The starting design is a 66-residue helical minibinder, and its target is a DUF2750 domain-containing protein from Pseudomonadota.

Target sequence: MTSQSALSDNEEQNYELFLQQVQASGQVWGLHGKEGWALCESIEFEDTEVFPFWSQEDFAAAMCTEEWSIYEPKAISLEDFLTEWLPGIHEDDALVGPNWDTELTGLEIEPADLAKALAPDA

Starting binder sequence: PSANEMIREYMSLPPEEREEFLRRNMRYFSERDLLRALRRLAALYPRAALREARREIIRVYREYFQ

Co-folded model of the target and the binder:
Amino acid sequence: MTSQSALSDNEEQNYELFLQQVQASGQVWGLHGKEGWALCESIEFEDTEVFPFWSQEDFAAAMCTEEWSIYEPKAISLEDFLTEWLPGIHEDDALVGPNWDTELTGLEIEPADLAKALAPDA
Amino acid sequence: PSANEMIREYMSLPPEEREEFLRRNMRYFSERDLLRALRRLAALYPRAALREARREIIRVYREYFQ
Repeated sequence: MTSQSALSDNEEQNYELFLQQVQASGQVWGLHGKEGWALCESIEFEDTEVFPFWSQEDFAAAMCTEEWSIYEPKAISLEDFLTEWLPGIHEDDALVGPNWDTELTGLEIEPADLAKALAPDA
Repeated sequence: PSANEMIREYMSLPPEEREEFLRRNMRYFSERDLLRALRRLAALYPRAALREARREIIRVYREYFQ
């Protein structure tokens, strides 16, 4: 709403936007509160958790209403995301939710796949 | 009532009342709507409680509504 590159109703497009904007900015936005980072149960898989992240601060901030008003956007550098977060999420057998919309619709991506998409062979 | 409100009431019930409550109330929602509501409620409940709720919701839904 506040930028030309806004989230759409298409989960695949929102994922592609996540990749593009994170690569361009070098930043990822999580949601952080008193109890820690936002974390959800997977829709697709049993006993699997999903960490949501956003490619812009305002996308993340839009989530901070109602039950989610306990969170605030918090930046993670792309370097930390690739070297600390994605490996840790993989070790926990968890997934990543990139650019979920305010209705909490969005994909659940394997951290290894996301790492490869964000950091092509070096 | 919304899926969020229904699941919050479910979470407040003693375990032995939960299956019957789900059978009476969940027919107004798709399985996916209920699971998305658990995403939103992640801010309010411990992870173990949401995981258990997910299992029971799926089990009851598929037993009675699929």

The binder lays its third and fourth helices against a group of acidic target loops. The third helix meets a mixed surface that includes the target's Ile43, Trp68, Trp100 and Leu104, while arginines on the fourth face the target's Glu41, Glu46, Asp47 and Glu49. Every structure and binding outcome here comes from computation, not experiment. Each design is made from, and compared with, the best so far, called the reference.

## Design 1: Arg39 to Ala

In terms of predicted binding, Arg39 to Ala is a large step backward from the reference. This third-helix arginine packs against the target's Cys40, Ile43, Trp100 and Leu104, hydrogen-bonds to the backbone of Leu104 and Gly106, and forms a salt bridge with Glu108. With alanine, no reliable placement of the binder emerges, suggesting that the long, charged side chain anchors the complex.

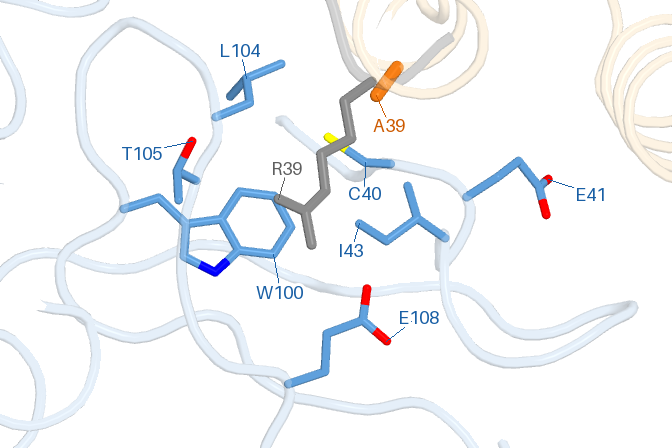
Arg39 to Ala near the target's Cys40, Trp100, Leu104 and Glu108, with the old side chain gray, the new one orange and target residues blue. Only one of the repeated predictions is pictured each time, with dashes for its possible hydrogen bonds; the discussion ignores those that don't recur across predictions.

## Design 2: Ala43 to Gly

The binder is changed by Ala43 to Gly, with essentially no net effect on predicted binding. Alanine, late in the third helix, rests against the target's Glu67, Trp68, Ile70 and Tyr71, whereas glycine only grazes the last two. A new salt bridge between binder Arg8 and target Glu67 may offset the loss. The reference stands.

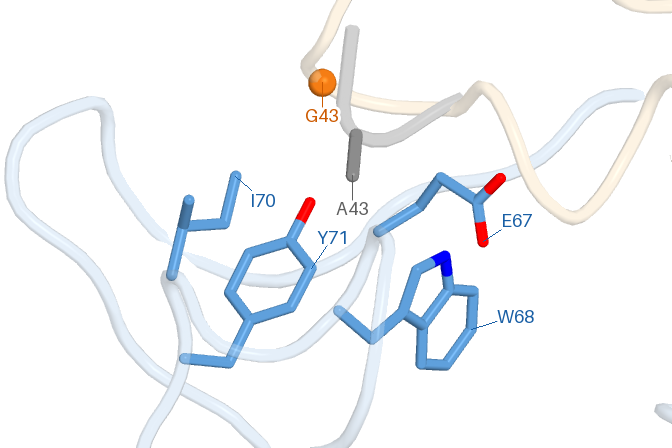
Ala43 to Gly beside the target's Glu67, Trp68, Ile70 and Tyr71.

## Design 3: Leu35 to Phe

For Leu35 to Phe, the computed verdict is neutral. Both side chains pack against the target's Ile43 from the third helix, so the ring seems an adequate substitute. A few contacts lapse elsewhere, including the salt bridge from binder Arg32 to target Glu44, and leucine is retained.

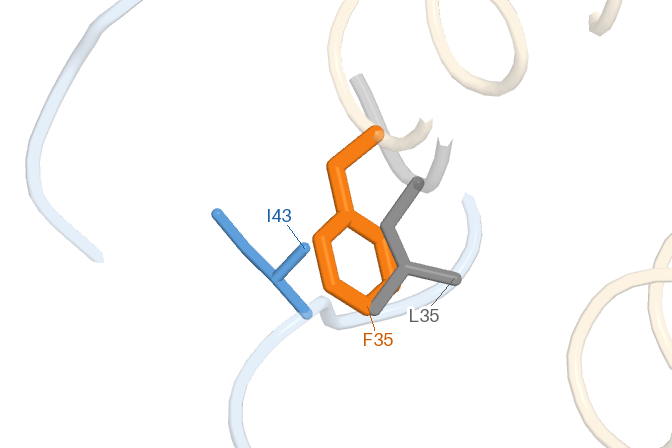
Leu35 to Phe beside the target's Ile43.

## Design 4: Leu35 to Val

Consider Leu35 to Val, which is predicted to worsen binding. Valine still touches the target's Ile43, but binder Arg47 loses its packing on target Glu49, and binder Arg54 its bond to the target's Phe45 backbone. Phenylalanine also loses that bond without penalty, so valine's shorter reach or poorer fit to a helix is a likelier cause.

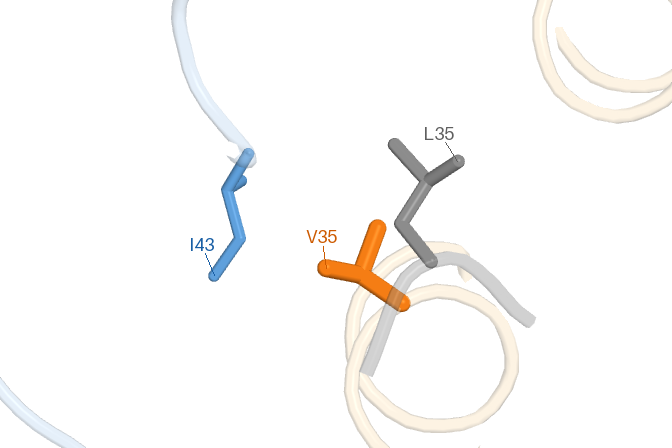
Leu35 to Val beside the target's Ile43.

## Design 5: Arg51 to Asn

Arg51 to Asn is a step backward in modelled binding. From the fourth helix, arginine forms salt bridges with the target's Glu41, Asp47 and Glu49. Short, neutral asparagine merely brushes the first two, and probably leaves this acidic cluster short of a countercharge.

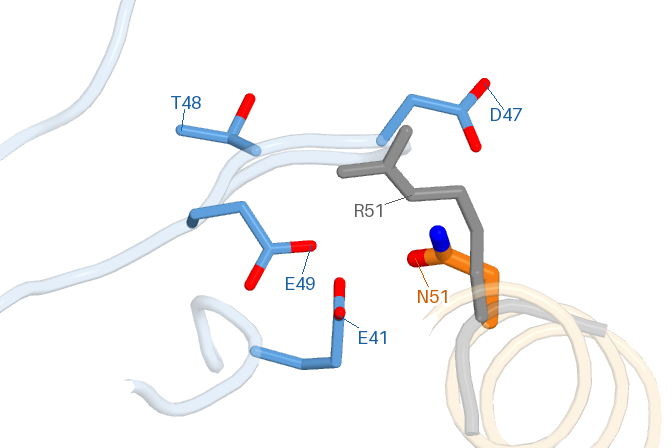
Arg51 to Asn beside the target's Glu41, Asp47 and Glu49.

## Design 6: Ala43 to Leu

The binder is changed by Ala43 to Leu, and severe impairment of binding is predicted. Alanine's fit against the target's Glu67, Trp68, Ile70 and Tyr71 gives way to a complex that cannot be modelled with confidence. The site, which tolerates glycine, apparently lacks room for a long, branched side chain.

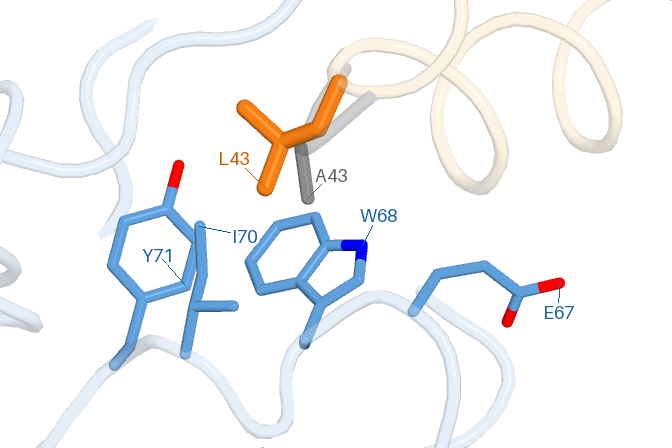
Ala43 to Leu beside the target's Glu67, Trp68, Ile70 and Tyr71.

## Design 7: Arg40 to His

For Arg40 to His, the computed verdict is a loss. Histidine keeps this third-helix position's backbone hydrogen bond to target Trp68 and its packing on Leu104, and adds contact with Glu103. It gives up arginine's packing on target Glu67 and bond to the Thr102 backbone, plausibly because the ring cannot span the same distance.

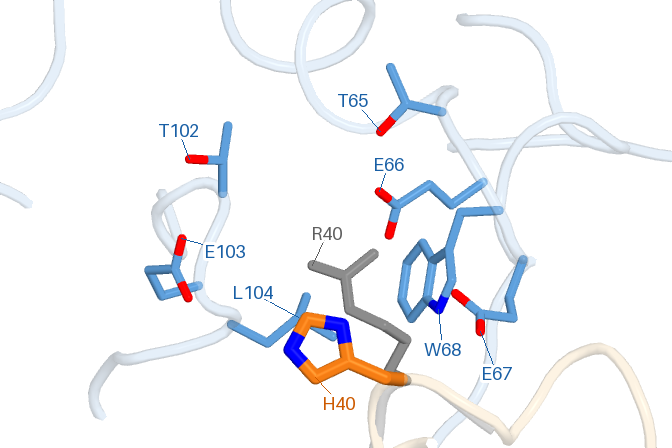
Arg40 to His among the target's Glu67, Trp68, Thr102, Glu103 and Leu104.

## Design 8: Arg39 to Trp

Consider Arg39 to Trp, which is expected to worsen binding greatly. Arginine's network with the target's Cys40, Ile43, Trp100, Leu104 and Glu108 is replaced by no dependable binding arrangement. Bulk alone evidently does not stand in for a flexible chain with a charged tip.

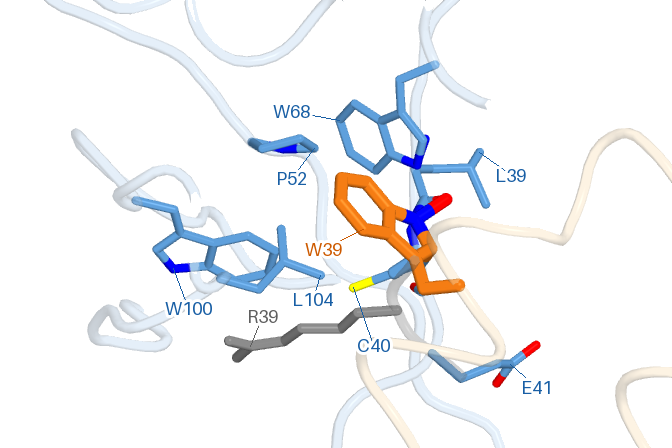
Arg39 to Trp near the target's Cys40, Trp68, Trp100 and Leu104.

## Design 9: Ala43 to Pro

In terms of predicted binding, Ala43 to Pro is a large improvement. Proline touches the same target residues as alanine: Glu67, Trp68, Ile70 and Tyr71. Binder Arg8 and Leu41 now engage target Glu67, and binder Arg36 reaches target Glu103. The compact ring may fill the site more snugly without projecting as leucine does, and may stiffen the end of the helix. This design becomes the reference.

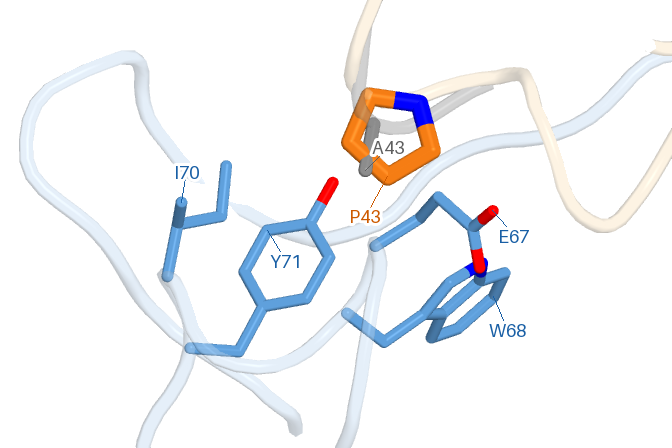
Ala43 to Pro beside the target's Glu67, Trp68, Ile70 and Tyr71.

## Design 10: Arg54 to Tyr

The binder is changed by Arg54 to Tyr, and predicted binding suffers. This fourth-helix arginine hydrogen-bonds to the target backbone at Ser42, Ile43 and Phe45, while tyrosine only packs against Glu41. A guanidinium group can donate to several carbonyls at once, which probably suits this loop better than a single hydroxyl does.

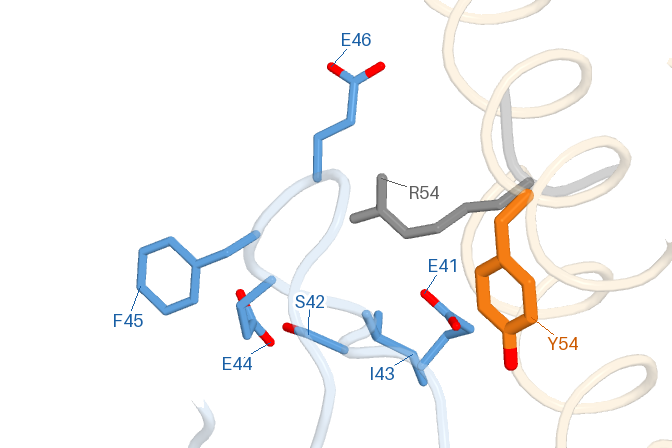
Arg54 to Tyr beside the target's Glu41, Ser42, Ile43 and Phe45.

## Design 11: Asn4 to Leu

For Asn4 to Leu, the computed verdict is a gain. Neither residue makes lasting contact with the target from the first helix, and the scattered shifts elsewhere do not explain the result. Leucine favors helices more than asparagine does and may steady the binder's fold. It joins Pro43 in the reference.

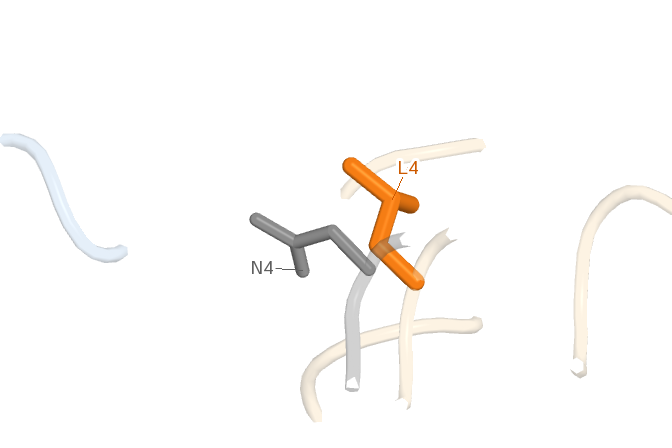
Asn4 to Leu, with no target residue close enough to be drawn.

## Design 12: Arg39 to Ala

Consider Arg39 to Ala in this new background, where it is predicted to worsen binding sharply. Alanine keeps only the contact with target Cys40, abandoning Ile43, Trp100, Leu104 and Glu108. Neighboring binder Arg40 also loses target Glu67 and Thr102. The adopted replacements do not appear to make this anchor dispensable.

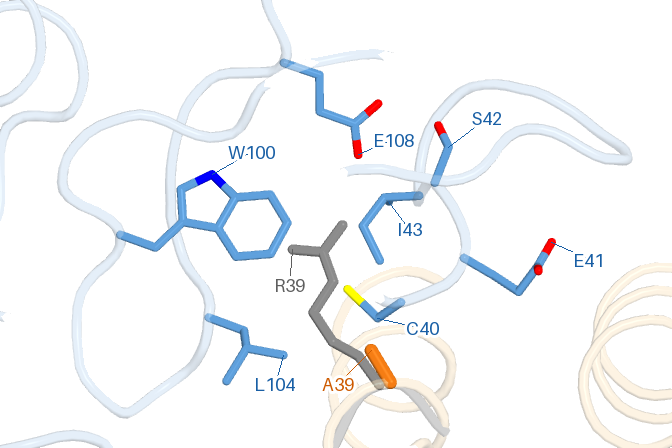
Arg39 to Ala near the target's Cys40, Ile43, Trp100, Leu104 and Glu108.

## Design 13: Arg40 to Lys

Arg40 to Lys is a step backward in modelled binding. Lysine preserves the contacts with target Trp68 and Leu104 but, like histidine, loses Glu67 and the Thr102 backbone. Since the positive charge remains, arginine's reach and hydrogen-bonding geometry seem to be what count.

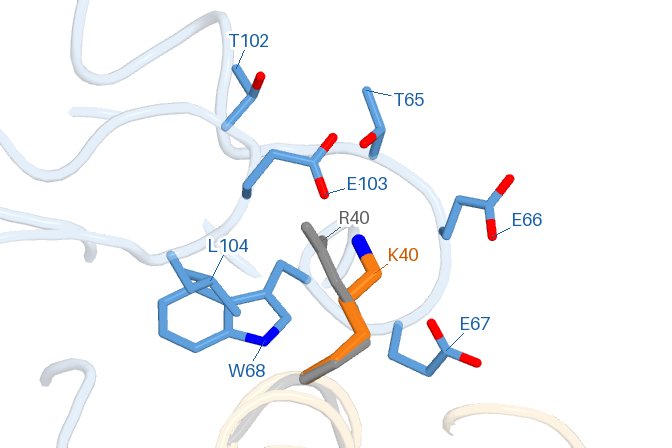
Arg40 to Lys among the target's Glu67, Trp68, Thr102 and Leu104.

## Design 14: Arg36 to Leu

The binder is changed by Arg36 to Leu, and enhanced binding is predicted. In the reference, this third-helix arginine only skims the target's Ile43, Glu103, Leu104 and Thr105. Leucine settles against Ile43 and Thr105, and this nonpolar packing seems to outweigh the lost salt bridge between binder Arg32 and target Glu44. The reference now carries Leu4, Leu36 and Pro43.

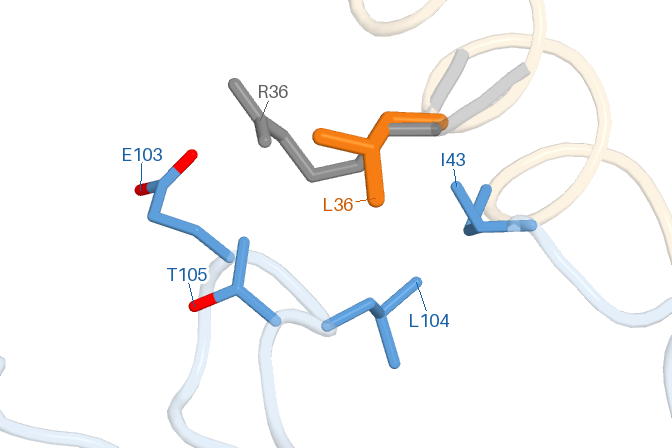
Arg36 to Leu beside the target's Ile43, Glu103, Leu104 and Thr105.

## Design 15: Arg51 to Asn

For Arg51 to Asn in the updated reference, the computed verdict is a heavy loss. Arginine here packs against the target's Glu41 and Asp47 and forms a salt bridge with Glu41, which asparagine scarcely reaches. Even with fewer salt bridges than at the start, the arginine appears important.

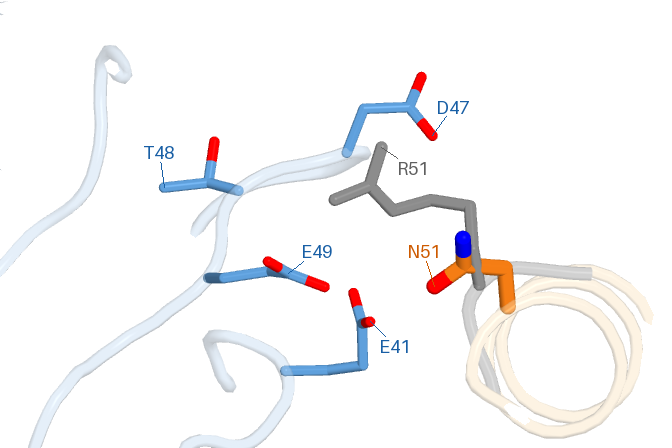
Arg51 to Asn near the target's Glu41, Asp47 and Glu49.

## Design 16: Arg39 to Ala

Consider Arg39 to Ala with Leu36 present, which is again expected to worsen binding greatly. Of arginine's packing, hydrogen bonds and salt bridge to target Glu108, only the touch on target Cys40 survives. Binder Leu36 picks up target Leu104, but evidently cannot compensate.

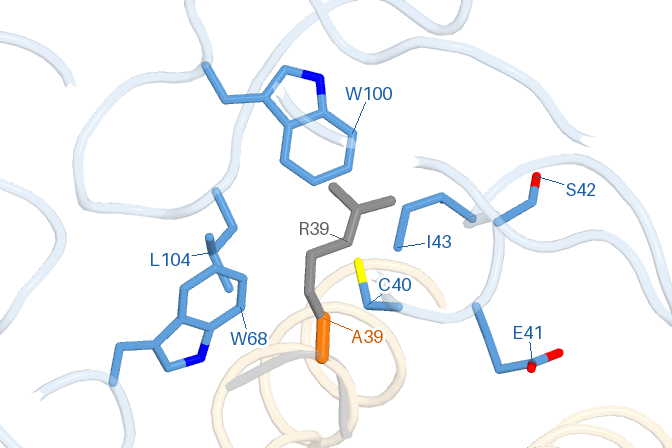
Arg39 to Ala near the target's Cys40, Ile43, Trp68, Trp100 and Leu104.

## Design 17: Arg51 to Leu

In terms of predicted binding, Arg51 to Leu is a large step backward. Leucine packs against target Glu41 but loses the salt bridge and the contact with Asp47, and a new bridge from binder Arg47 to Glu41 does not rescue it. Together with asparagine, this suggests a need for length and positive charge.

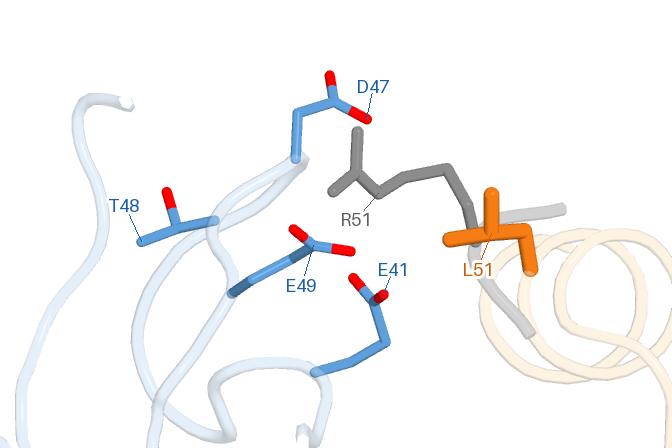
Arg51 to Leu beside the target's Glu41, Asp47 and Glu49.

## Design 18: Arg39 to Gln

The binder is changed by Arg39 to Gln, and predicted binding is impaired, though less than with alanine. Glutamine retains packing on the target's Cys40, Ile43 and Trp100 and bonds to the Glu41 backbone, but loses Trp68, Leu104 and Glu108. A slender polar chain seems to do part of arginine's job, with the rest requiring its length and charge.

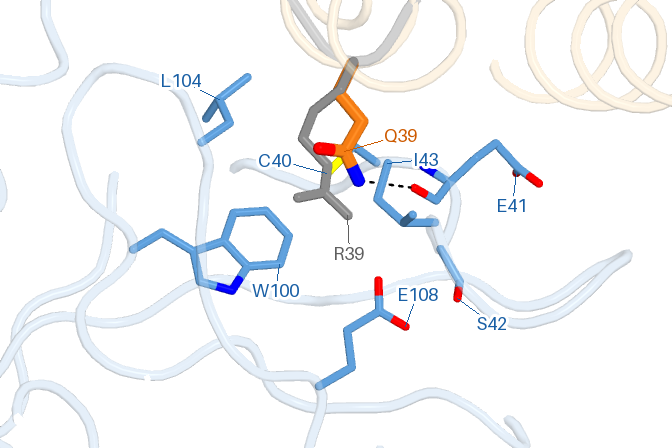
Arg39 to Gln near the target's Cys40, Glu41, Ile43, Trp100, Leu104 and Glu108.

## What the target wants from a binder

The best design is Design 14, which combines Asn4 to Leu, Arg36 to Leu and Ala43 to Pro. Its interface is modelled with confidence, and it is predicted to bind far better than the starting design.

Final binder sequence: PSALEMIREYMSLPPEEREEFLRRNMRYFSERDLLLALRRLAPLYPRAALREARREIIRVYREYFQ

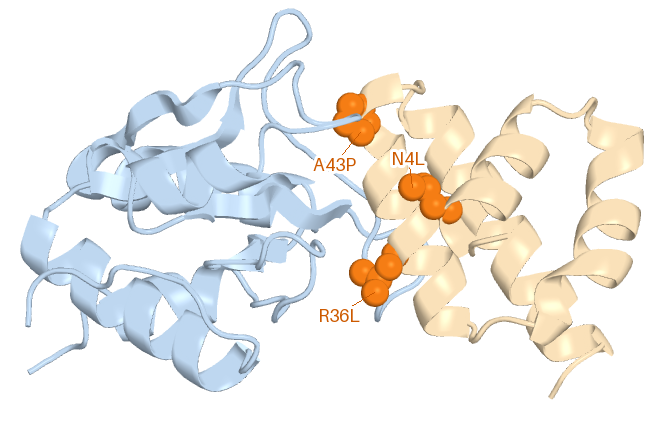
The final complex, with the target pale blue, the binder pale orange and the side chains that differ from the start as orange spheres.

The predictions favor arginine at four binder positions. Arg39 combines packing on the target's Cys40, Ile43, Trp100 and Leu104 with a salt bridge to Glu108, and Arg51 faces the target's Glu41 and Asp47. Arg40 and Arg54 bond to the target backbone, at Thr102 and along the Ser42 to Phe45 loop respectively.

Around these, the predictions favor nonpolar residues of suitable size: proline at binder position 43 against the target's Trp68, Ile70 and Tyr71, leucine at 36 against the target's Ile43 and Thr105, and leucine or phenylalanine at 35. Leucine is also preferred at binder position 4, away from the interface.

They disfavor a long, branched side chain at binder position 43, valine at 35, and every substitute tried for the four arginines, even lysine at 40. Positive charge on this acidic target appears to pay where it makes well-placed bonds, while an arginine that only skims the surface can be worth trading for nonpolar packing.